Mutations in a minibinder directed at molybdopterin synthase

The target was the catalytic subunit of bacterial molybdopterin synthase.

Target sequence: MMHLTRHRLEVADLLAEVQSAERGGTCVFLGTVRNDAGVTGIDYTAYEAMAVEEIERILAETHERWPDARVMLQHRLGLIPVGEASIAIAAAAPHRDAAFAACRHVIEAVKKRLPIWKKELRGDGSEQWVEAHDHR

Starting binder sequence: MEEDEEELEFIKDLLADILEIPGELAVRRGMDPDEFFREFSEFIKSFDFDDDIDVEVERVEPNIIKLSVSLNGRKVSLEMVIDLEKNRR

This is the structural model for those sequences.
Amino acid sequence: MMHLTRHRLEVADLLAEVQSAERGGTCVFLGTVRNDAGVTGIDYTAYEAMAVEEIERILAETHERWPDARVMLQHRLGLIPVGEASIAIAAAAPHRDAAFAACRHVIEAVKKRLPIWKKELRGDGSEQWVEAHDHR
Amino acid sequence: MEEDEEELEFIKDLLADILEIPGELAVRRGMDPDEFFREFSEFIKSFDFDDDIDVEVERVEPNIIKLSVSLNGRKVSLEMVIDLEKNRR
């Protein structure tokens, strides 16, 4: 499965990667584009090679902390209209506590560490880059 | 004009972020400095800046990348020290 795609995200594909008979708890996170302040879409740009490598590092860290959990993520790039998902994460573990914890760790790490930037588009045709990272 | 200065300051902050994150990752991974400069230069060319914004990428020392942004004839620069030889783990 590719971590970055320009196609609409399909949660079923992520579930197929993480679910098994041994993992009875599954957590899914979807980050969807909101319509804040007249936004009609968001255009996502990434330093793709580094983003892929950092995603793989985040997933490896997650596996070290929760060895019984399986986690997969995809981030969509390009123009994403309001209501569609920009990121999907699926985490499966034997029980729900690890599934929740692993999923939370991954989304927080993604928001802080990925070299991905977004530009908001509005109905009047205006565009604005947004400060992208939750760091400090 | 105040609007131009505010926009230029925002763009400078954005460029710092655009350079800082890949730079930190390159250091942590021990990337070859020549490889990082070539890849980052290609990335910044692909970045969709507004039409009135011109961004230049320059390697001023083996471990220093300079970004320059121009808006309406006004120019600001930032430099980032990237010490790729130091971070081996």

All structures and binding outcomes described here were computed predictions, with no experimental measurement behind them.

1. The mutation F40Y, in the binder's second helix, was predicted to leave the complex about as stable as with the starting binder, which served as the reference. Both rings only grazed target Tyr47, and the added hydroxyl found no steady partner on the target. The mutation was not kept.

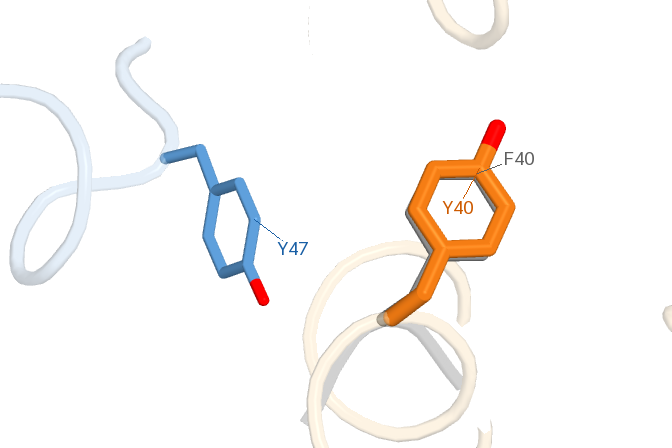
F40Y beside target Tyr47, with the old side chain in gray, the new one in orange and the target residue in blue. In every panel, a dashed line is a polar contact in that particular model; the text goes by what most predictions agree on, which may be fewer bonds.

2. Combining F10E and I21E in the first helix with F47M in a loop was predicted to destabilize the complex greatly. In the reference, binder Phe10 lay against target Trp129 and Glu131, binder Ile21 against target Pro115, and binder Phe47 against target Thr45, Trp117 and Trp129. The new design could not be placed reliably and was discarded. Putting charges into largely nonpolar contacts may have been costly, although no single mutation could be blamed.

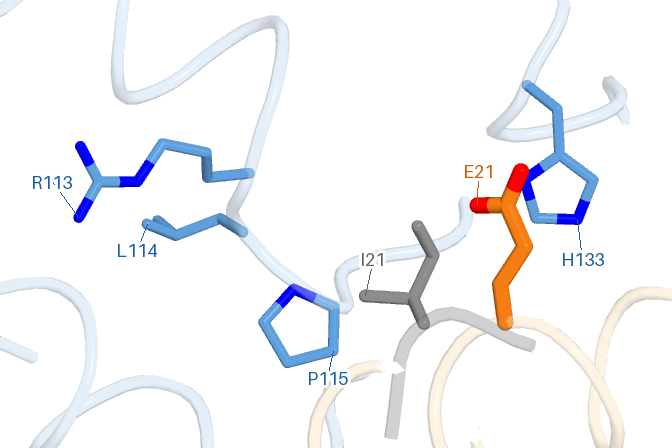
I21E with target Arg113, Leu114, Pro115 and His133.

3. Predicted stability was essentially unchanged by R29S, in the first helix. Binder Arg29 had hydrogen-bonded to the backbone of target Met50 and formed salt bridges with target Glu53 and Glu54, whereas serine scarcely reached target Glu53 and Arg57. The arginine's bonds apparently brought little net benefit, as often happens where water competes for charged groups. The reference stood.

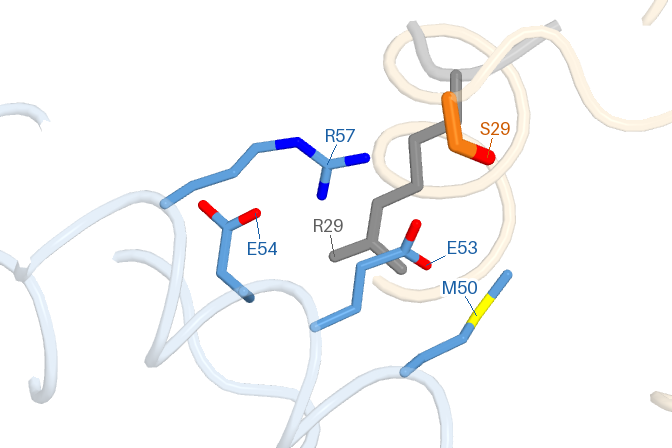
R29S with target Met50, Glu53, Glu54 and Arg57.

4. E20D, also in the first helix, was predicted neither to stabilize nor to destabilize the complex, and was set aside. The shorter acid lost a marginal contact with target His135, and the backbone hydrogen bond from binder Asp48 to target Trp129 also disappeared. Neither seemed essential.

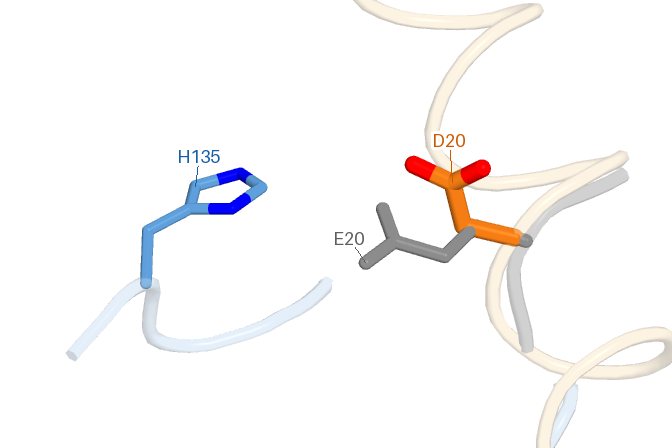
E20D near target His135.

5. A large destabilization was predicted for F36D, in the second helix. Binder Phe36 had rested on target Met50, and with aspartate there the binder had no dependable bound position. A short, charged side chain was presumably a poor partner for nonpolar methionine, and may also have disturbed the binder's own packing. Phenylalanine was retained.

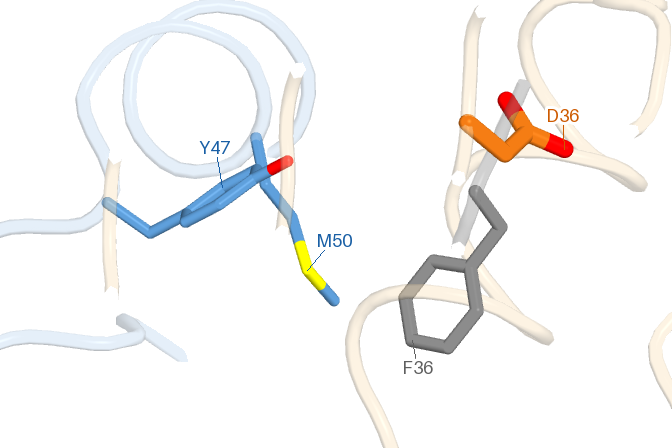
F36D with target Tyr47 and Met50.

6. P22T, within the first helix, was predicted to stabilize the complex and gave a new reference. Proline had contacted target Tyr47 and Trp117, while threonine contacted target Tyr47 and Met50. Binder Ile21, Arg29 and Phe49 gained packing against target Trp117, Met50 and Trp129, respectively, although the arginine lost its hydrogen bond to the target backbone and its salt bridge with target Glu54. Proline cannot donate a helical backbone hydrogen bond, so its removal may have let the helix settle more comfortably against the target.

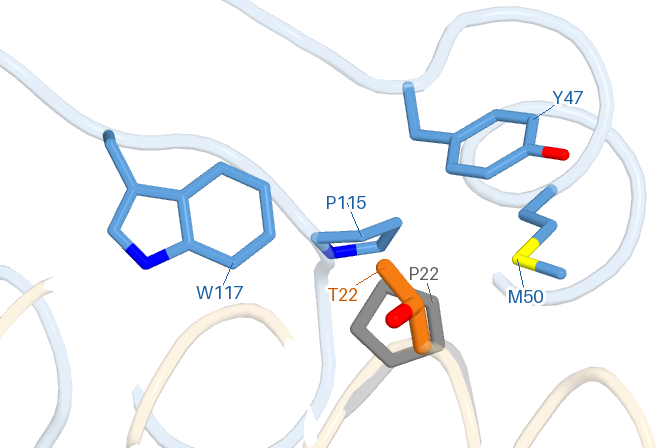
P22T among target Tyr47, Met50, Pro115 and Trp117.

7. Together, the first-helix mutations F10V, I21M and R28H made no appreciable difference to predicted stability and were not adopted. Binder Val10 gave up most of the phenylalanine's contact with target Trp129 and Val130, and binder Phe49 also left that tryptophan. Binder His28 lacked the arginine's salbridge with target Glu54, but also its like-charge encounter with target Arg57 and Arg113. Binder Met21 traded target His133 and His135 for Arg113, Leu114 and Arg136. Gains and losses may have cancelled.

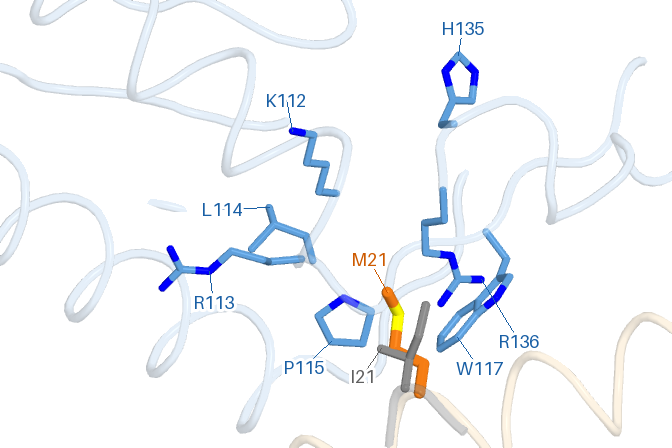
I21M with target Arg113, Leu114, Pro115, Trp117, His135 and Arg136.

8. F43M, in the second helix, was predicted to destabilize the complex and was dropped. Binder Phe43 had spanned target Thr45, Ala46, Tyr47 and Trp117, of which methionine retained only Tyr47. The flexible chain probably filled the space between the target's aromatic rings less well.

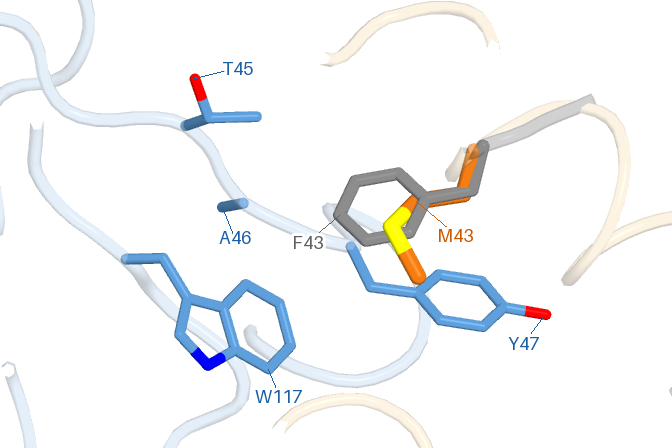
F43M with target Thr45, Ala46, Tyr47 and Trp117.

9. Pairing F43W with the loop mutation D48I was predicted to destabilize the complex. Binder Trp43 kept contact with target Ala46, Tyr47 and Trp117 and hydrogen-bonded to the alanine's backbone, but lost target Thr45. Binder Asp48 had made a salt bridge with target Lys119 and backbone hydrogen bonds to target Lys119 and Trp129, none of which survived with isoleucine. Either the bulkier ring or the detached loop residue could have been responsible, and neither mutation was kept.

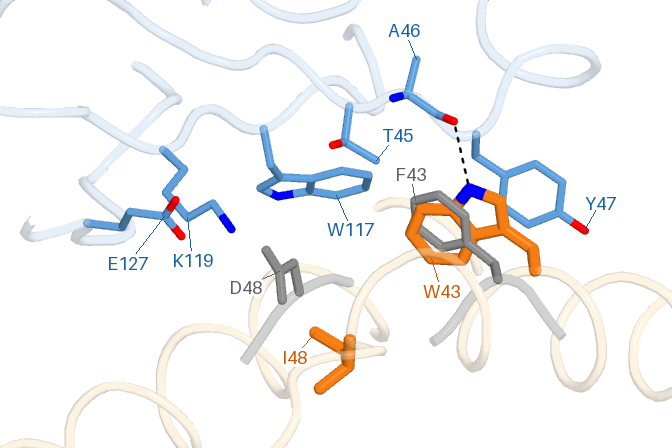
F43W and D48I with target Thr45, Ala46, Tyr47, Trp117, Lys119 and Glu127.

10. The combination of I21V, E39Y and F47Q was predicted to destabilize the complex severely and was discarded. Binder Val21 still met target Pro115 and Trp117 but no longer His133 or His135. In the second helix, binder Tyr39 leaned on target Tyr47 without the glutamate's hydrogen bond. Binder Gln47 hydrogen-bonded to target Thr45 but lost target Trp117. These losses may have added up, though their individual shares could not be separated.

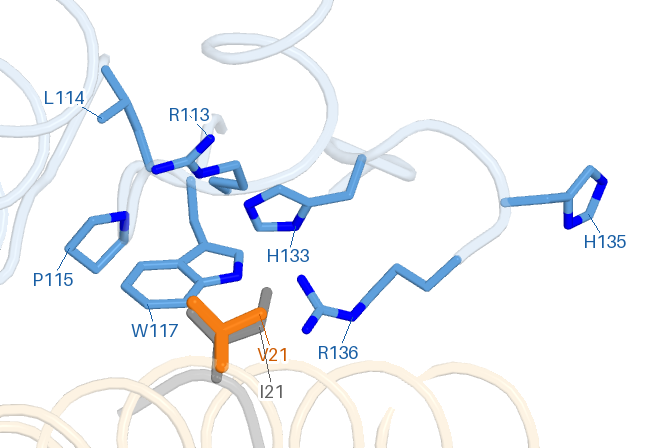
I21V with target Pro115, Trp117, His133, His135 and their neighbors.

11. With F43K, the prediction was a destabilized complex, and the reference stood. Lysine hydrogen-bonded to the backbone of target Ala46 and lay along target Tyr47, but like methionine it lost target Trp117. A charge probably suited this aromatic site poorly, and a new salt bridge between binder Glu24 and target Arg136 did not compensate.

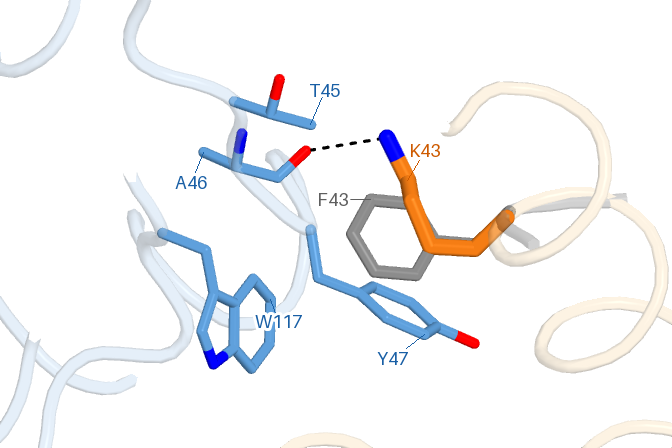
F43K with target Thr45, Ala46, Tyr47 and Trp117.

12. The charge reversal E39R was predicted to destabilize the complex and was not kept. Binder Glu39 had hydrogen-bonded to target Tyr47, whereas arginine only brushed target Tyr47 and Ala49. Binder Met31 also took over from Arg29 against target Met50, and binder Phe49 left target Trp129. As in design 10, the hydrogen bond was lost, suggesting that the target's tyrosine favored an acceptor here.

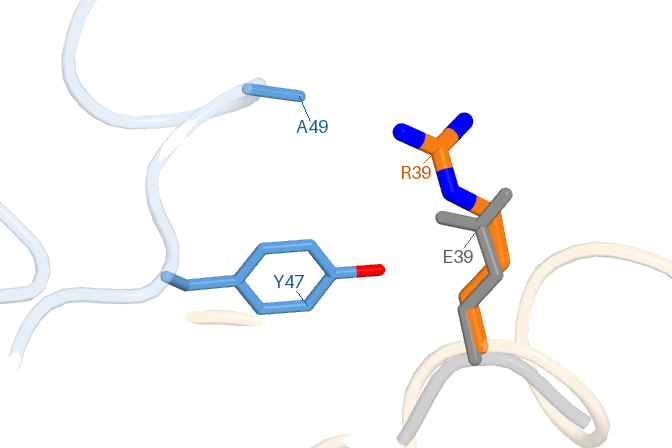
E39R near target Tyr47 and Ala49.

13. Introduced together, I21Q and R29Q were predicted to stabilize the complex, and this design became the reference. Binder Gln21 exchanged the isoleucine's packing for a hydrogen bond to the backbone of target Leu114. Binder Gln29 gave up the salt bridge with target Glu53, but hydrogen-bonded to target Glu54 and the Met50 backbone while resting against target Glu53 and Arg57. Binder Thr22 also reached target Trp117, as binder Asp17 lost its hydrogen bond to it. Glutamine's neutral amide, both donor and acceptor, may have suited these polar groups, but neither mutation was tested alone.

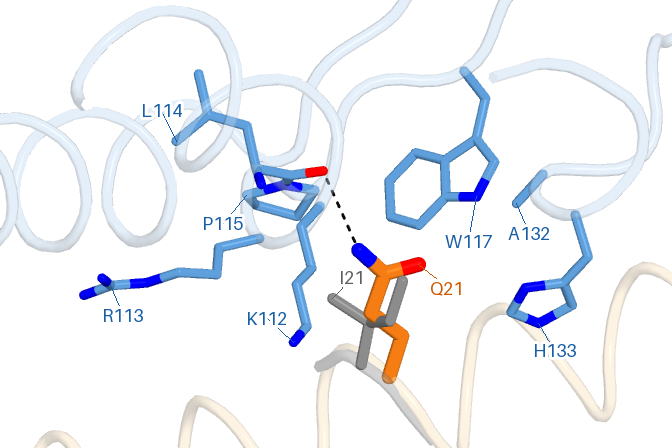
I21Q with target Arg113, Leu114, Pro115, Trp117 and His133.

14. S46K, at the end of the second helix, had a neutral predicted effect and was not carried forward. Serine had made no lasting contact with the target, and lysine only skimmed target Ala46 and Glu48. The opposite charges apparently met too loosely to matter.

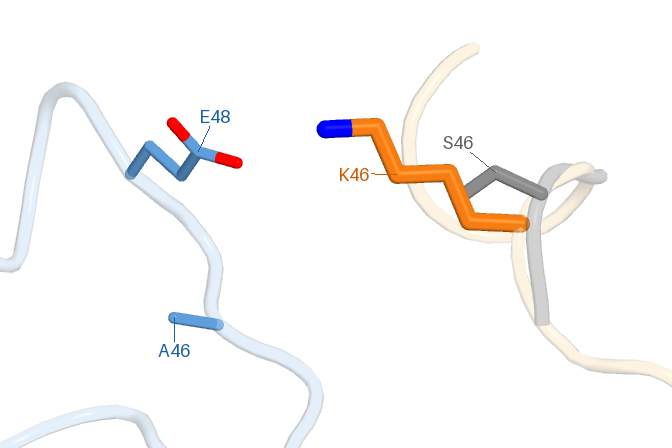
S46K near target Ala46 and Glu48.

15. F43L was predicted to stabilize the complex and entered the reference. Leucine relinquished target Thr45 and Ala46 but, unlike methionine and lysine, held both target Tyr47 and Trp117. Binder Gln21 also gained a hydrogen bond to that tryptophan. A compact nonpolar group bridging the two rings seemed to fit best, although the earlier substitutions here were made before the two glutamines were present.

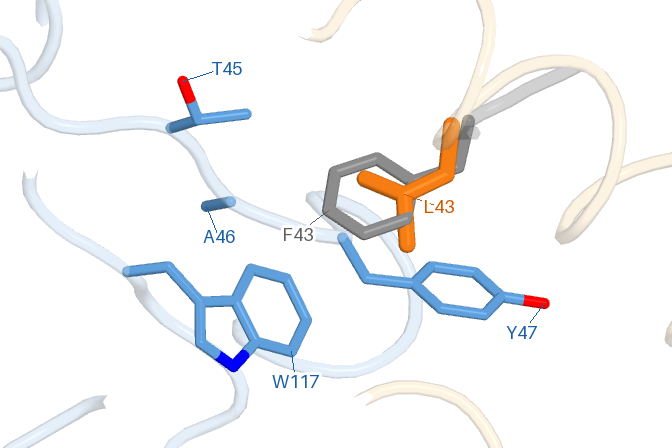
F43L with target Thr45, Ala46, Tyr47 and Trp117.

16. For T22M, the predicted result was a strong destabilization, so threonine stayed. Methionine touched the same target residues, Tyr47, Met50 and Trp117, but binder Phe36 lost its packing against the first two, while binder Met31 came onto target Tyr47. The longer side chain probably crowded out the phenylalanine whose importance design 5 had suggested.

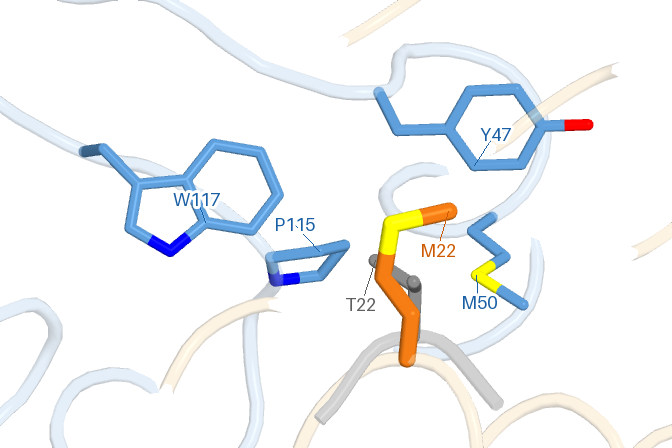
T22M among target Tyr47, Met50, Pro115 and Trp117.

17. E2K, at the start of the first helix, left predicted stability about where it was, and the reference did not change. Neither side chain engaged the target steadily, which likely explained why reversing the charge mattered so little.

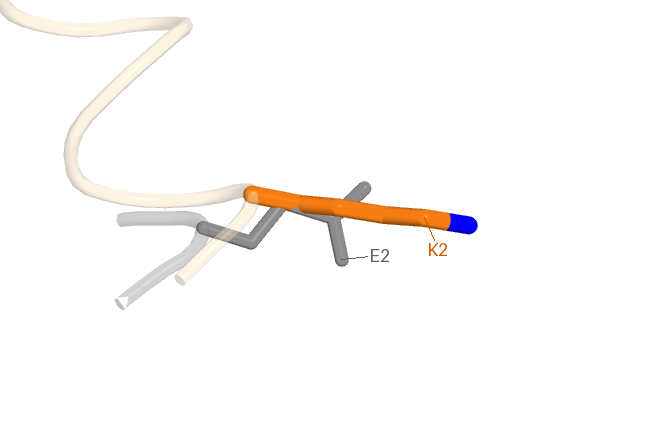
E2K, with no target residue close enough to be drawn.

18. F47M, combined with L78V and V81T in the binder's third strand, was predicted to stabilize the complex, and all three were kept. Binder Met47 retained target Trp129 but lost Thr45 and Trp117, while neighboring binder Asp48 gained a backbone hydrogen bond to target Trp129. The strand positions had no lasting target contact before or after. The contacts did not clearly explain the gain, and no mutation could be credited individually.

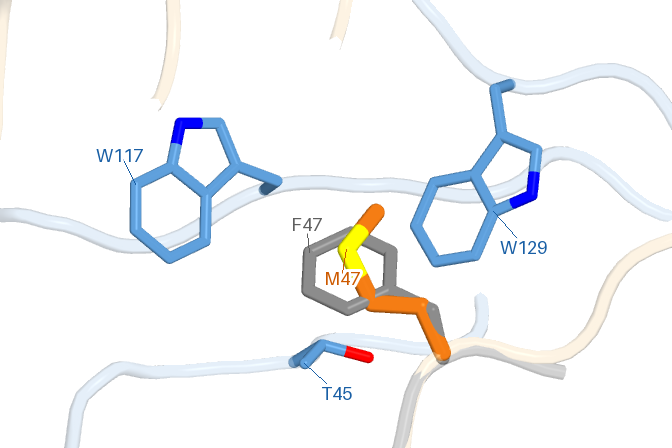
F47M with target Thr45, Trp117 and Trp129.

Design 18 was the best overall, carrying I21Q, P22T, R29Q, F43L, F47M, L78V and V81T. Its interface was modelled with confidence, and its complex was predicted to be far more stable than the starting one.

Final binder sequence: MEEDEEELEFIKDLLADILEQTGELAVRQGMDPDEFFREFSELIKSMDFDDDIDVEVERVEPNIIKLSVSLNGRKVSVEMTIDLEKNRR

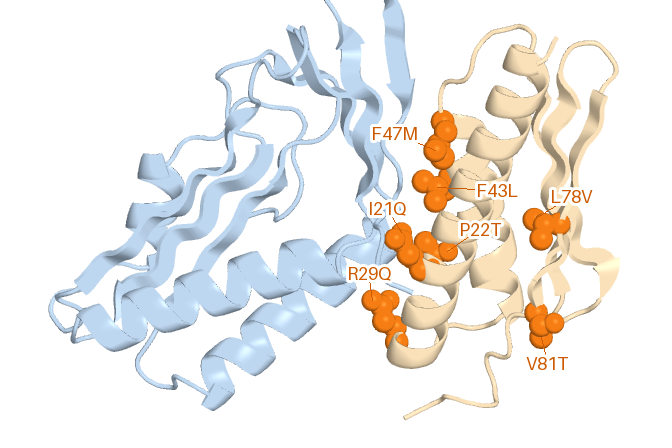
The final complex, with the target in pale blue, the binder in pale orange and the side chains that differ from the start as orange spheres.

The predictions favored a binder that covered target Tyr47, Met50, Trp117 and Trp129 with largely nonpolar side chains of suitable size. On the binder, this meant a small threonine at position 22, phenylalanine at 36, and leucine at 43 bridging target Tyr47 and Trp117. Binder Phe10, Leu14, Met47 and Phe49 gathered around target Trp129, binder Ile18 met target Trp117, and binder Leu25 met target Met50 and Pro115, although none of these positions was varied alone.

Around that center, the favored designs supplied hydrogen bonds. Glutamate at binder position 39 engaged target Tyr47, and the glutamines at 21 and 29, favored as a pair, engaged target Trp117, Glu54 and the Met50 backbone. Binder Asp48 tied the loop to target Lys119 and Trp129. Charge changes at peripheral binder positions 2 and 46 offered no predicted benefit. The predictions argued against proline and especially methionine at binder position 22, aspartate at 36, arginine at 39, and methionine or lysine at 43.